# Fitting a nanobody to a TonB C-terminal domain-containing protein

How can a binder cover hydrophobic side chains while accommodating the charges right beside them? That is the problem at this site on a TonB C-terminal domain-containing protein from Myxococcota, where leucine and valine lie among arginine, lysine and acidic residues. Every structure here, and every gain, loss or tie, is computed rather than measured.

The target, possibly one domain of a larger protein: MPSPKIALALGVLLSALASADASRAAAQEDGGFDRSAASSALSSVDLAKCKNPKAARGEGHVLVRFAPSGSASEAVVDKGPMVGTPVAKCIAGQYKKAKVPAFKGQPVQVGKTFHFD

The starting nanobody: EVQLVESGGGLVQPGGSLRLSCAASDYTSDYYMMGWYRQAPGKGREFVAAIFSGGFTLYADSVKGRFTISRDNSKNTVYLQMNSLRAEDTAVYYCAAELEKSPNTYYWGQGTQVTVSS

Here is the predicted structure of the unmutated complex.
Amino acid sequence: MPSPKIALALGVLLSALASADASRAAAQEDGGFDRSAASSALSSVDLAKCKNPKAARGEGHVLVRFAPSGSASEAVVDKGPMVGTPVAKCIAGQYKKAKVPAFKGQPVQVGKTFHFD
Amino acid sequence: EVQLVESGGGLVQPGGSLRLSCAASDYTSDYYMMGWYRQAPGKGREFVAAIFSGGFTLYADSVKGRFTISRDNSKNTVYLQMNSLRAEDTAVYYCAAELEKSPNTYYWGQGTQVTVSS
């Protein structure tokens, strides 16, 4: 036979879930930024137009800033042999074409490792 | 043309702070970006922080939360406040600038040494 204590425990559980949801919502200060969409968008960036026989090549890393609109507002190649060269500006320019779903809050910075042939 | 003059480097203990300054000589140009790069001995050059013409900033992950870049538009001067310094921050720090109308060109300062050592 279910006891009144079981019914009371279910009520407490529902309150705990509501509290956990509120705490989780408060902890998500980036306004629902979709990291999977960002990863997919950055993986789809095509660097072919930056190819140049005189350009440095190899593994690099890029920092991309997404504005709340979902557009990539700024990008910088921060590591690798391309750092501080004209080809790095070309590469960063391609990453600025990435888009994600709009989100609320502050801009979000993400990184991506890439290989440049 | 554009000359960039860095200052504020030096020797500091771990956990200490330094403030770097970079003044650009050409007041007639519109700057797309002013920022800082660094190069430690035996390592490649890496990006540290930048401020863009729209006021937006970017930081390398290794310095985010410890370093703050700021700009005084009236003086064409950018600052890098470096807090909670670590040994791995030891490097020559170079100021860099990119003009709005000079595509694919970086202007570089001579560099200022930052040494973090006990």

Numbering runs sequentially along each chain, without an antibody numbering scheme. At the start, the binder's CDR2 and framework F47 meet the target's strands around L63, R65, E74 and V76. Other framework residues cover the target's loop at V83 and G84, while CDR1 and CDR3 reach its helical K96 and K89, respectively.

Each design makes one substitution in the template, the best binder so far.

## 1. F52Y

Should F52Y be avoided? Yes, predicted binding drops sharply. The binder's F52, in CDR2, rests against target E74, but with tyrosine the model cannot place the binder reliably. The only addition is a hydroxyl, which suggests little room for extra size or polarity at the ring's tip.

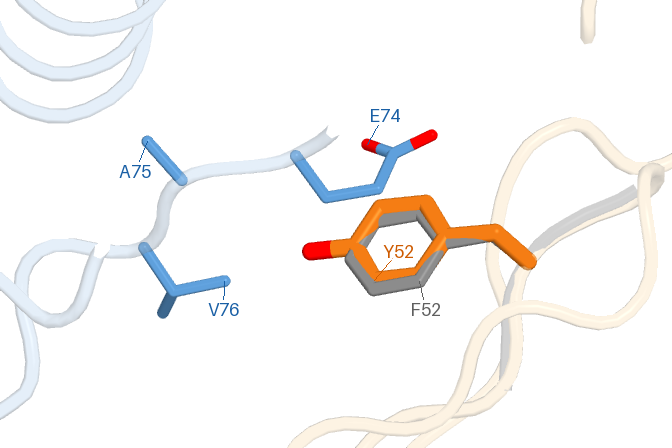
F52Y near target E74, A75 and V76, overlaid on the template's pose, with the old side chain gray, the new one orange and target residues blue. Each close-up shows one of several predicted models, with close polar atoms joined by dashes; only those that persist from model to model count as bonds in the text.

## 2. L58Q

What happens if we choose L58Q? Binding is predicted to become much weaker. L58, also in CDR2, lies across the target's R65, E74, A75, V76 and Q109. Glutamine yields no dependable binding arrangement. Its amide may give up water on burial without finding replacement hydrogen bonds.

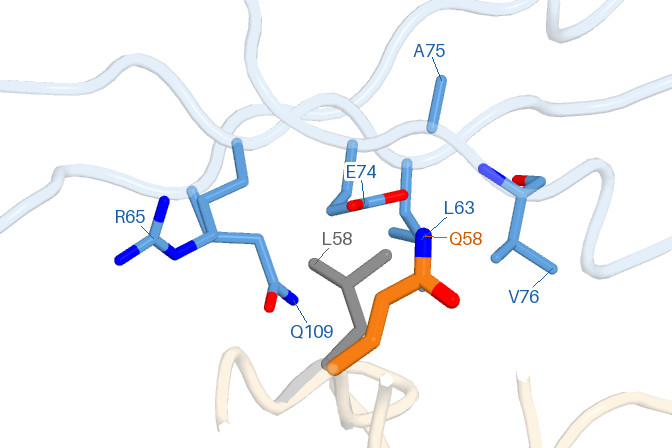
L58Q overlaid on the template's pose, with target L63, R65, E74, A75, V76 and Q109.

## 3. F56Q

How does F56Q alter recognition of the target? Modelled recognition improves, and this design becomes the template. Both side chains lie against target R65 from CDR2, but a flexible, polar glutamine may suit that charged neighbor better. In CDR3, the binder's S102 and P103 also gain backbone hydrogen bonds to target K89, so the benefit need not be local.

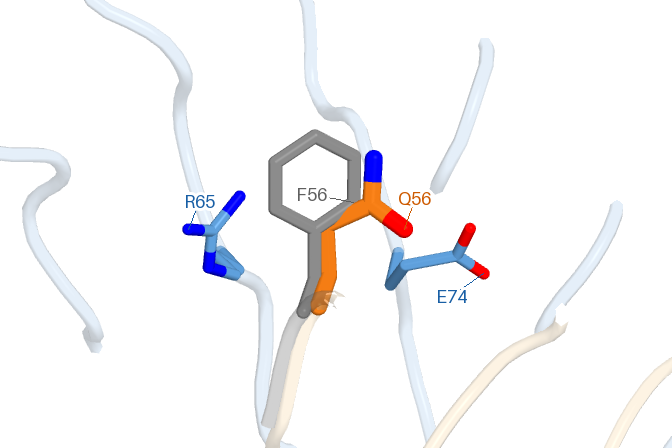
F56Q beside target R65 and E74.

## 4. L58A

If we make L58A, do we lose affinity? Yes, predicted affinity falls steeply. Leucine's contacts around target V76 give way to an uncertain placement of the whole binder. Alanine is nonpolar but probably too short to fill the space.

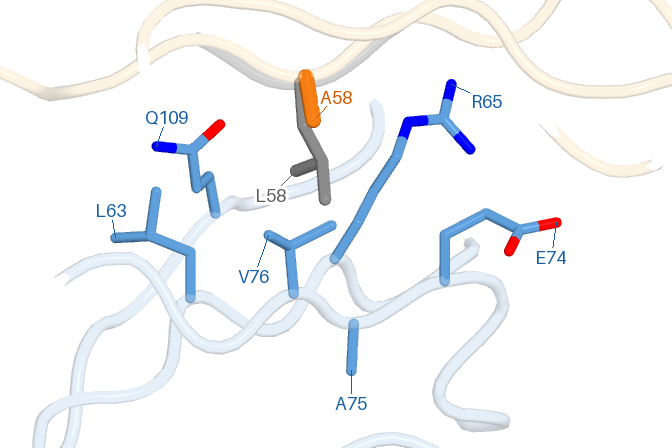
L58A overlaid on the template's pose, with target L63, R65, E74, A75, V76 and Q109.

## 5. L58W

Is L58W likely to hurt the interaction? Yes, it is expected to hurt badly, and again no trustworthy complex emerges. Tryptophan offers ample hydrophobic surface, but its rigid double ring may not fit where leucine sits among target R65, E74 and V76.

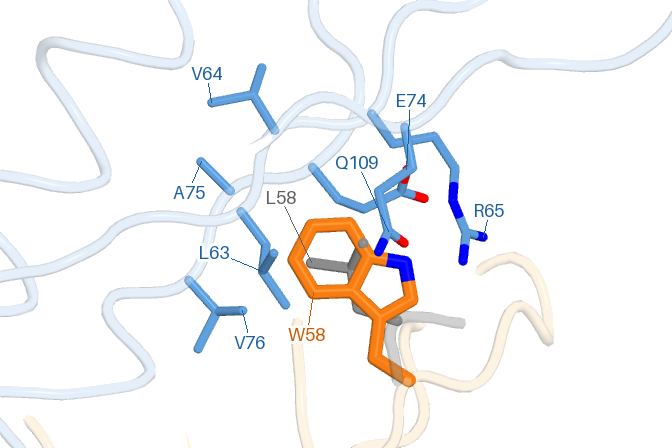
L58W among target L63, V64, R65, E74, A75, V76 and Q109.

## 6. Y32W

Is Y32W one to avoid? Yes, computed binding drops. In CDR1, Y32 hydrogen-bonds to target E74 and K96, whereas tryptophan only grazes them. The CDR3 backbone bonds to target K89 also disappear. A tyrosine hydroxyl can both donate and accept hydrogen bonds, which plausibly suits an acid and a lysine better than tryptophan's donor-only NH.

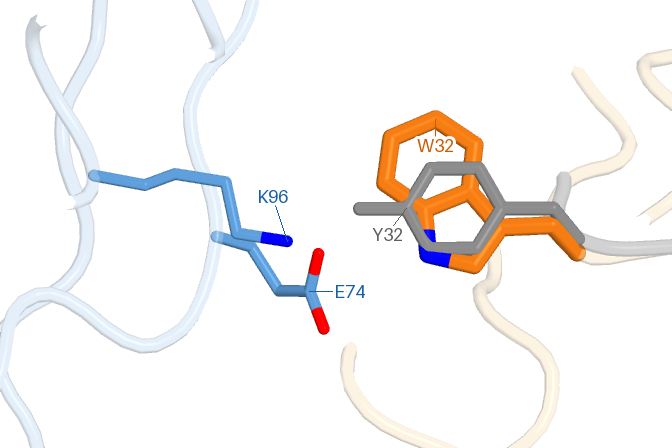
Y32W beside target E74 and K96.

## 7. N104D

What does N104D do to binding? Very little, by prediction, so the template stays. Asparagine and aspartate at this CDR3 position both just brush target P86 and K89. A negative charge near lysine looks attractive, but such a glancing contact probably gains little from it.

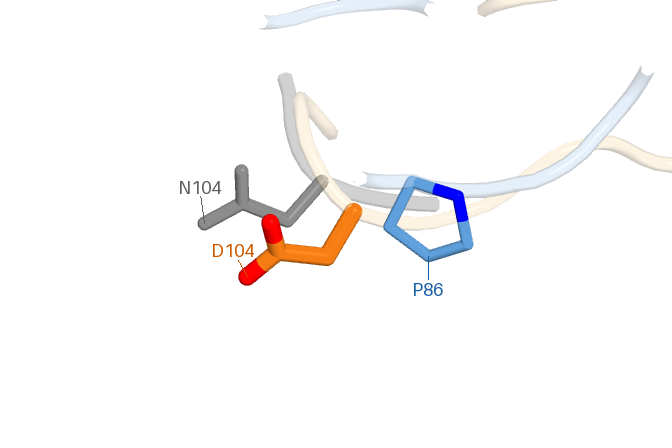
N104D near target P86.

## 8. Y59R

Does Y59R change how the binder recognizes the target? Predicted recognition is essentially unchanged, and Y59 stays. This CDR2 residue makes a backbone hydrogen bond to target Q109, and arginine keeps it. A bond made through the main chain can survive a very different side chain.

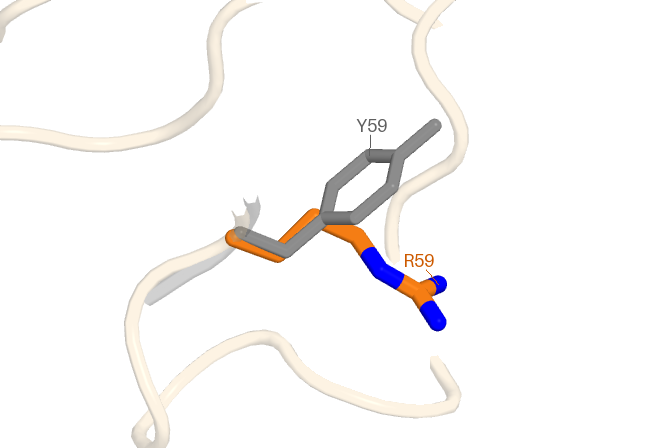
Y59R, with no target residue close enough to be drawn.

## 9. F52K

Does F52K cost affinity? Yes, the predicted loss is large. Phenylalanine's contact with target E74 might seem to invite a salt bridge, yet lysine leaves the model without a reliable complex. The ring may be covering the glutamate's carbon chain, a job that a charged amine does poorly.

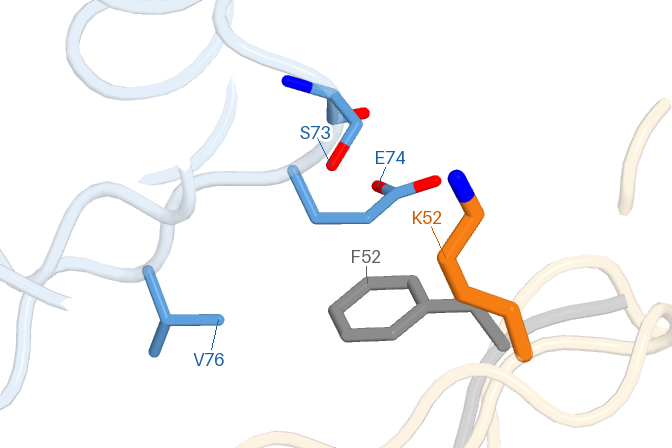
F52K overlaid on the template's pose, with target S73, E74 and V76.

## 10. N104P

Would N104P harm the interaction? No, modelled binding stays about the same, and the template is retained. Proline presses against target K89, which asparagine only skims, but the binder's S102 and P103 lose their backbone bonds to that lysine. The changes may offset each other, or neither may matter much.

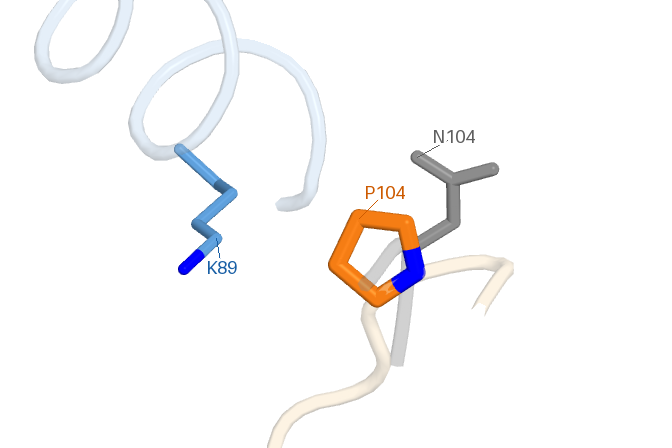
N104P beside target K89.

## 11. L58M

Should we steer clear of L58M? No, it boosts predicted binding and becomes the new template. Methionine keeps leucine's contacts with target R65, E74, V76 and Q109, gives up A75 and reaches L63. Its unbranched, flexible chain seems to follow this surface better while remaining nonpolar and similar in volume.

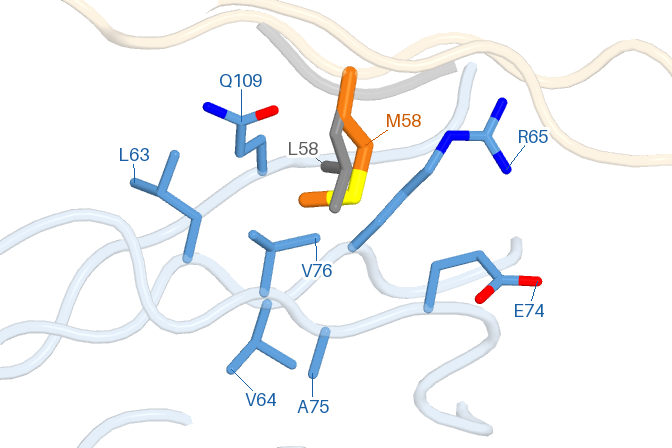
L58M among target L63, V64, R65, E74, A75, V76 and Q109.

## 12. Y106F

What happens to binding with Y106F? It is predicted to stay roughly level, so tyrosine remains. In this template, Y106 of CDR3 lies against target G84 and T85, while phenylalanine makes only light contact with G84 and K89. Neither the hydroxyl nor that exact fit appears critical.

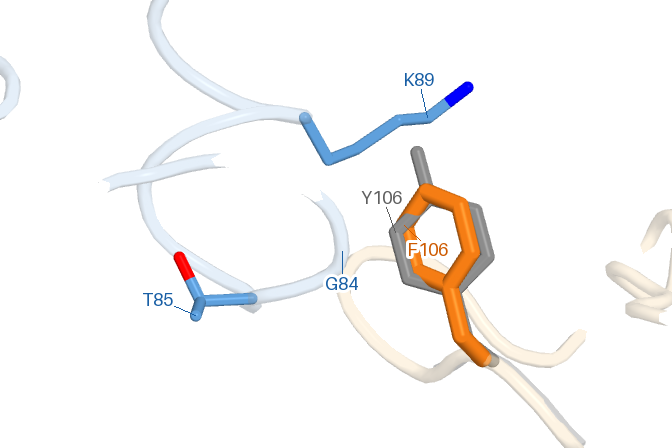
Y106F near target G84, T85 and K89.

## 13. N104Q

How does N104Q affect recognition? Computed recognition hardly changes, and the substitution is not carried forward. Glutamine extends the amide by one carbon but, like asparagine, only skims target P86 and K89. The extra reach finds no evident partner.

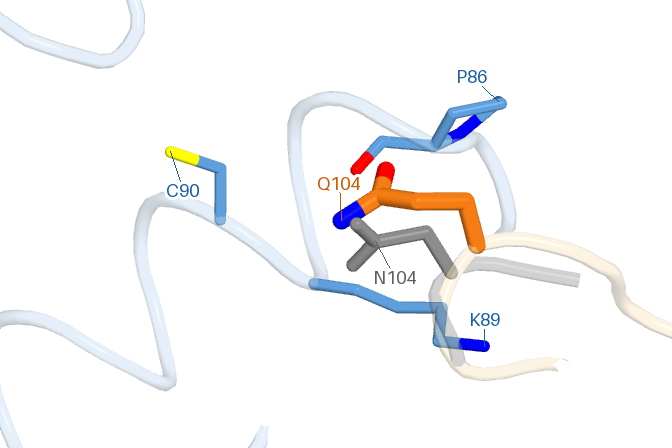
N104Q near target P86, K89 and C90.

## 14. N104G

If we make N104G, does affinity suffer? No, predicted affinity rises, and this design takes over as the template. Contact with target P86 and K89 is marginal before and after, so it does not explain the gain. Glycine may let CDR3 adopt a backbone shape that is harder for asparagine, aspartate, proline or glutamine.

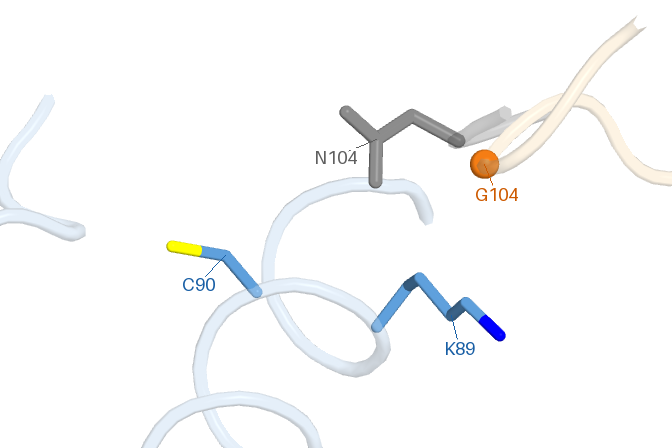
N104G near target K89 and C90.

## 15. M58N

Is M58N likely to damage the interaction? Yes, severe weakening is predicted. Methionine spans target L63, R65, E74, V76 and Q109, whereas asparagine gives no convincing docked arrangement. Being both shorter and polar, it probably combines the drawbacks of alanine and glutamine.

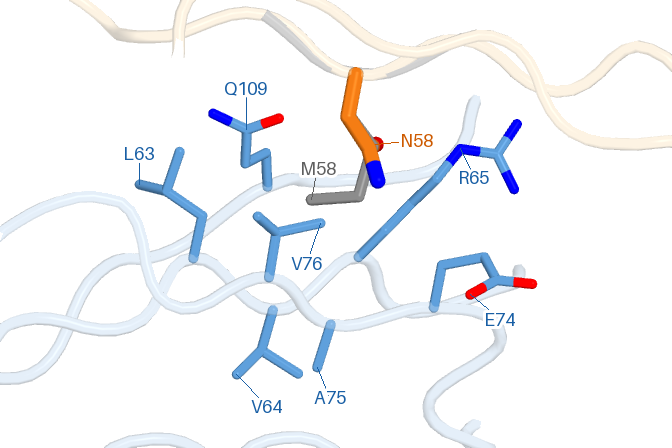
M58N overlaid on the template's pose, with target L63, V64, R65, E74, A75, V76 and Q109.

## 16. Y59T

Should Y59T be avoided? Not necessarily: it is neutral in the prediction, and the template keeps tyrosine. Threonine preserves the backbone hydrogen bond to target Q109. Aromatic, charged and small polar residues all serve here, suggesting that the side chain contributes little.

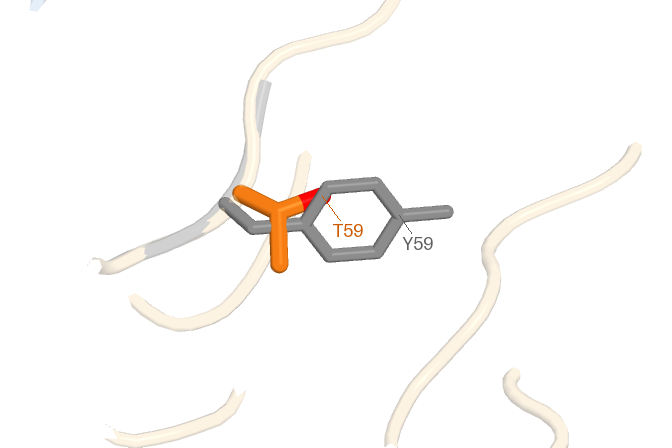
Y59T, with no target residue near enough to be drawn.

## 17. F52M

What follows from F52M? Predicted binding gets weaker. Methionine still lies against target E74, but other contacts go: the binder's Y32 loses its hydrogen bond to E74, Q56 leaves target R65, and M58 leaves target Q109. The phenyl ring may therefore help position its neighbors.

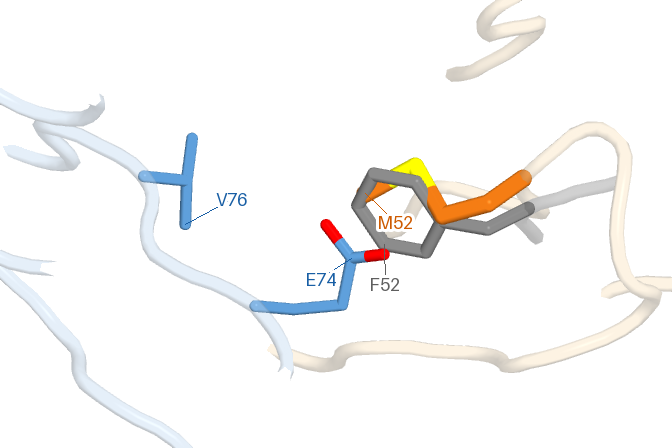
F52M beside target E74 and V76.

## 18. F52R

How does F52R alter recognition? Modelled recognition becomes far worse, and the ring's contact with target E74 gives way to an unresolved binding position. Arginine has a flat end group and a charge complementary to glutamate, but as with lysine, charge appears no replacement for a fitted nonpolar ring.

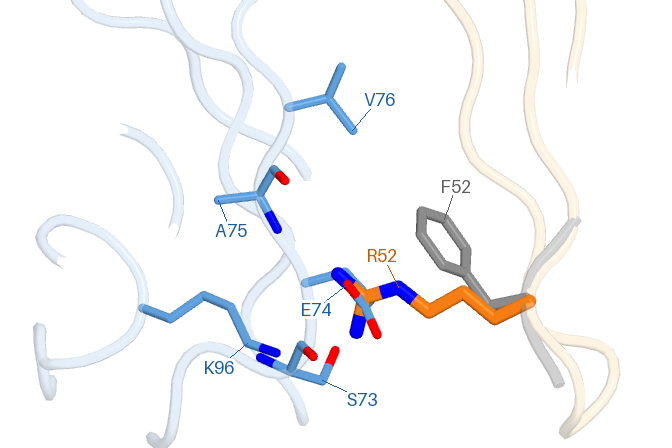
F52R overlaid on the template's pose, with target S73, E74, A75, V76 and K96.

## 19. F52L

Do we lose affinity with F52L? Yes, predicted affinity falls sharply. Leucine maintains contact with target E74, yet the binder's Y32 loses its hydrogen bonds to both E74 and K96, and F47 loses contact with target L63. Hydrophobicity alone seems insufficient, and phenylalanine's particular shape probably supports the surrounding interface.

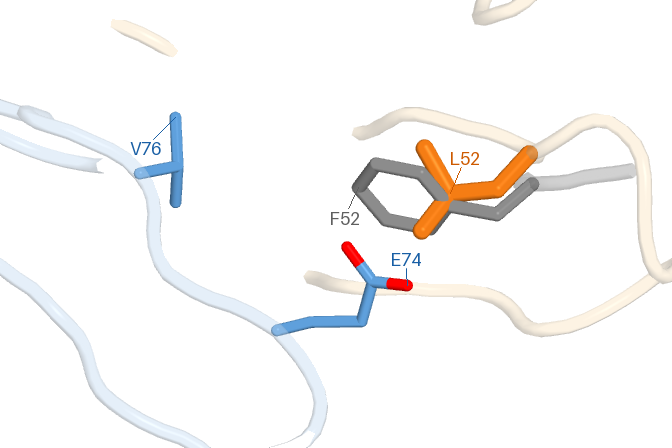
F52L beside target E74 and V76.

## What the target asks of a binder

The best binder overall is design 14, which carries F56Q, L58M and N104G. It is predicted to bind far better than the starting nanobody, with a confidently modelled interface.

Its sequence: EVQLVESGGGLVQPGGSLRLSCAASDYTSDYYMMGWYRQAPGKGREFVAAIFSGGQTMYADSVKGRFTISRDNSKNTVYLQMNSLRAEDTAVYYCAAELEKSPGTYYWGQGTQVTVSS

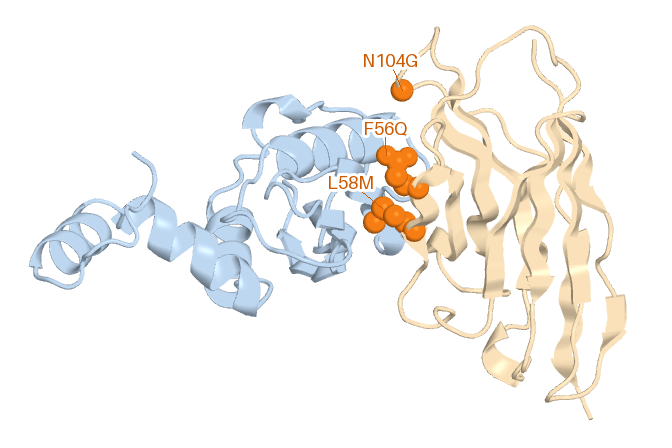
The whole final complex, with the target pale blue, the binder pale orange and the side chains that differ from the start as orange spheres.

The predictions favor a closely fitted, nonpolar center in CDR2. Binder position 58 wants a medium-sized hydrophobic chain over target L63 and V76, with methionine ahead of leucine. Position 52 wants phenylalanine against target E74, and every replacement tried does worse. Nearby, the predictions prefer tyrosine to tryptophan at 32, where it bonds to target E74 and K96, and glutamine to phenylalanine at 56, beside target R65.

Other modelled contacts are never varied, so their importance is untested. The binder's F47 covers target L63, V76 and D78 and makes a backbone-to-backbone hydrogen bond with D78. Its Y37 and R45 meet target V83, W108 meets G84, E98 forms a salt bridge with K89, and D61 hydrogen-bonds to Q109.

The periphery looks more forgiving. Binder position 59 contributes through its backbone, 106 accepts tyrosine or phenylalanine, and 104 tolerates several residues, with glycine favored. At the center, the predictions argue against polar, tiny or bulky residues at 58, against reshaping the ring at 52, and against putting a positive charge there simply because the target has a glutamate next door.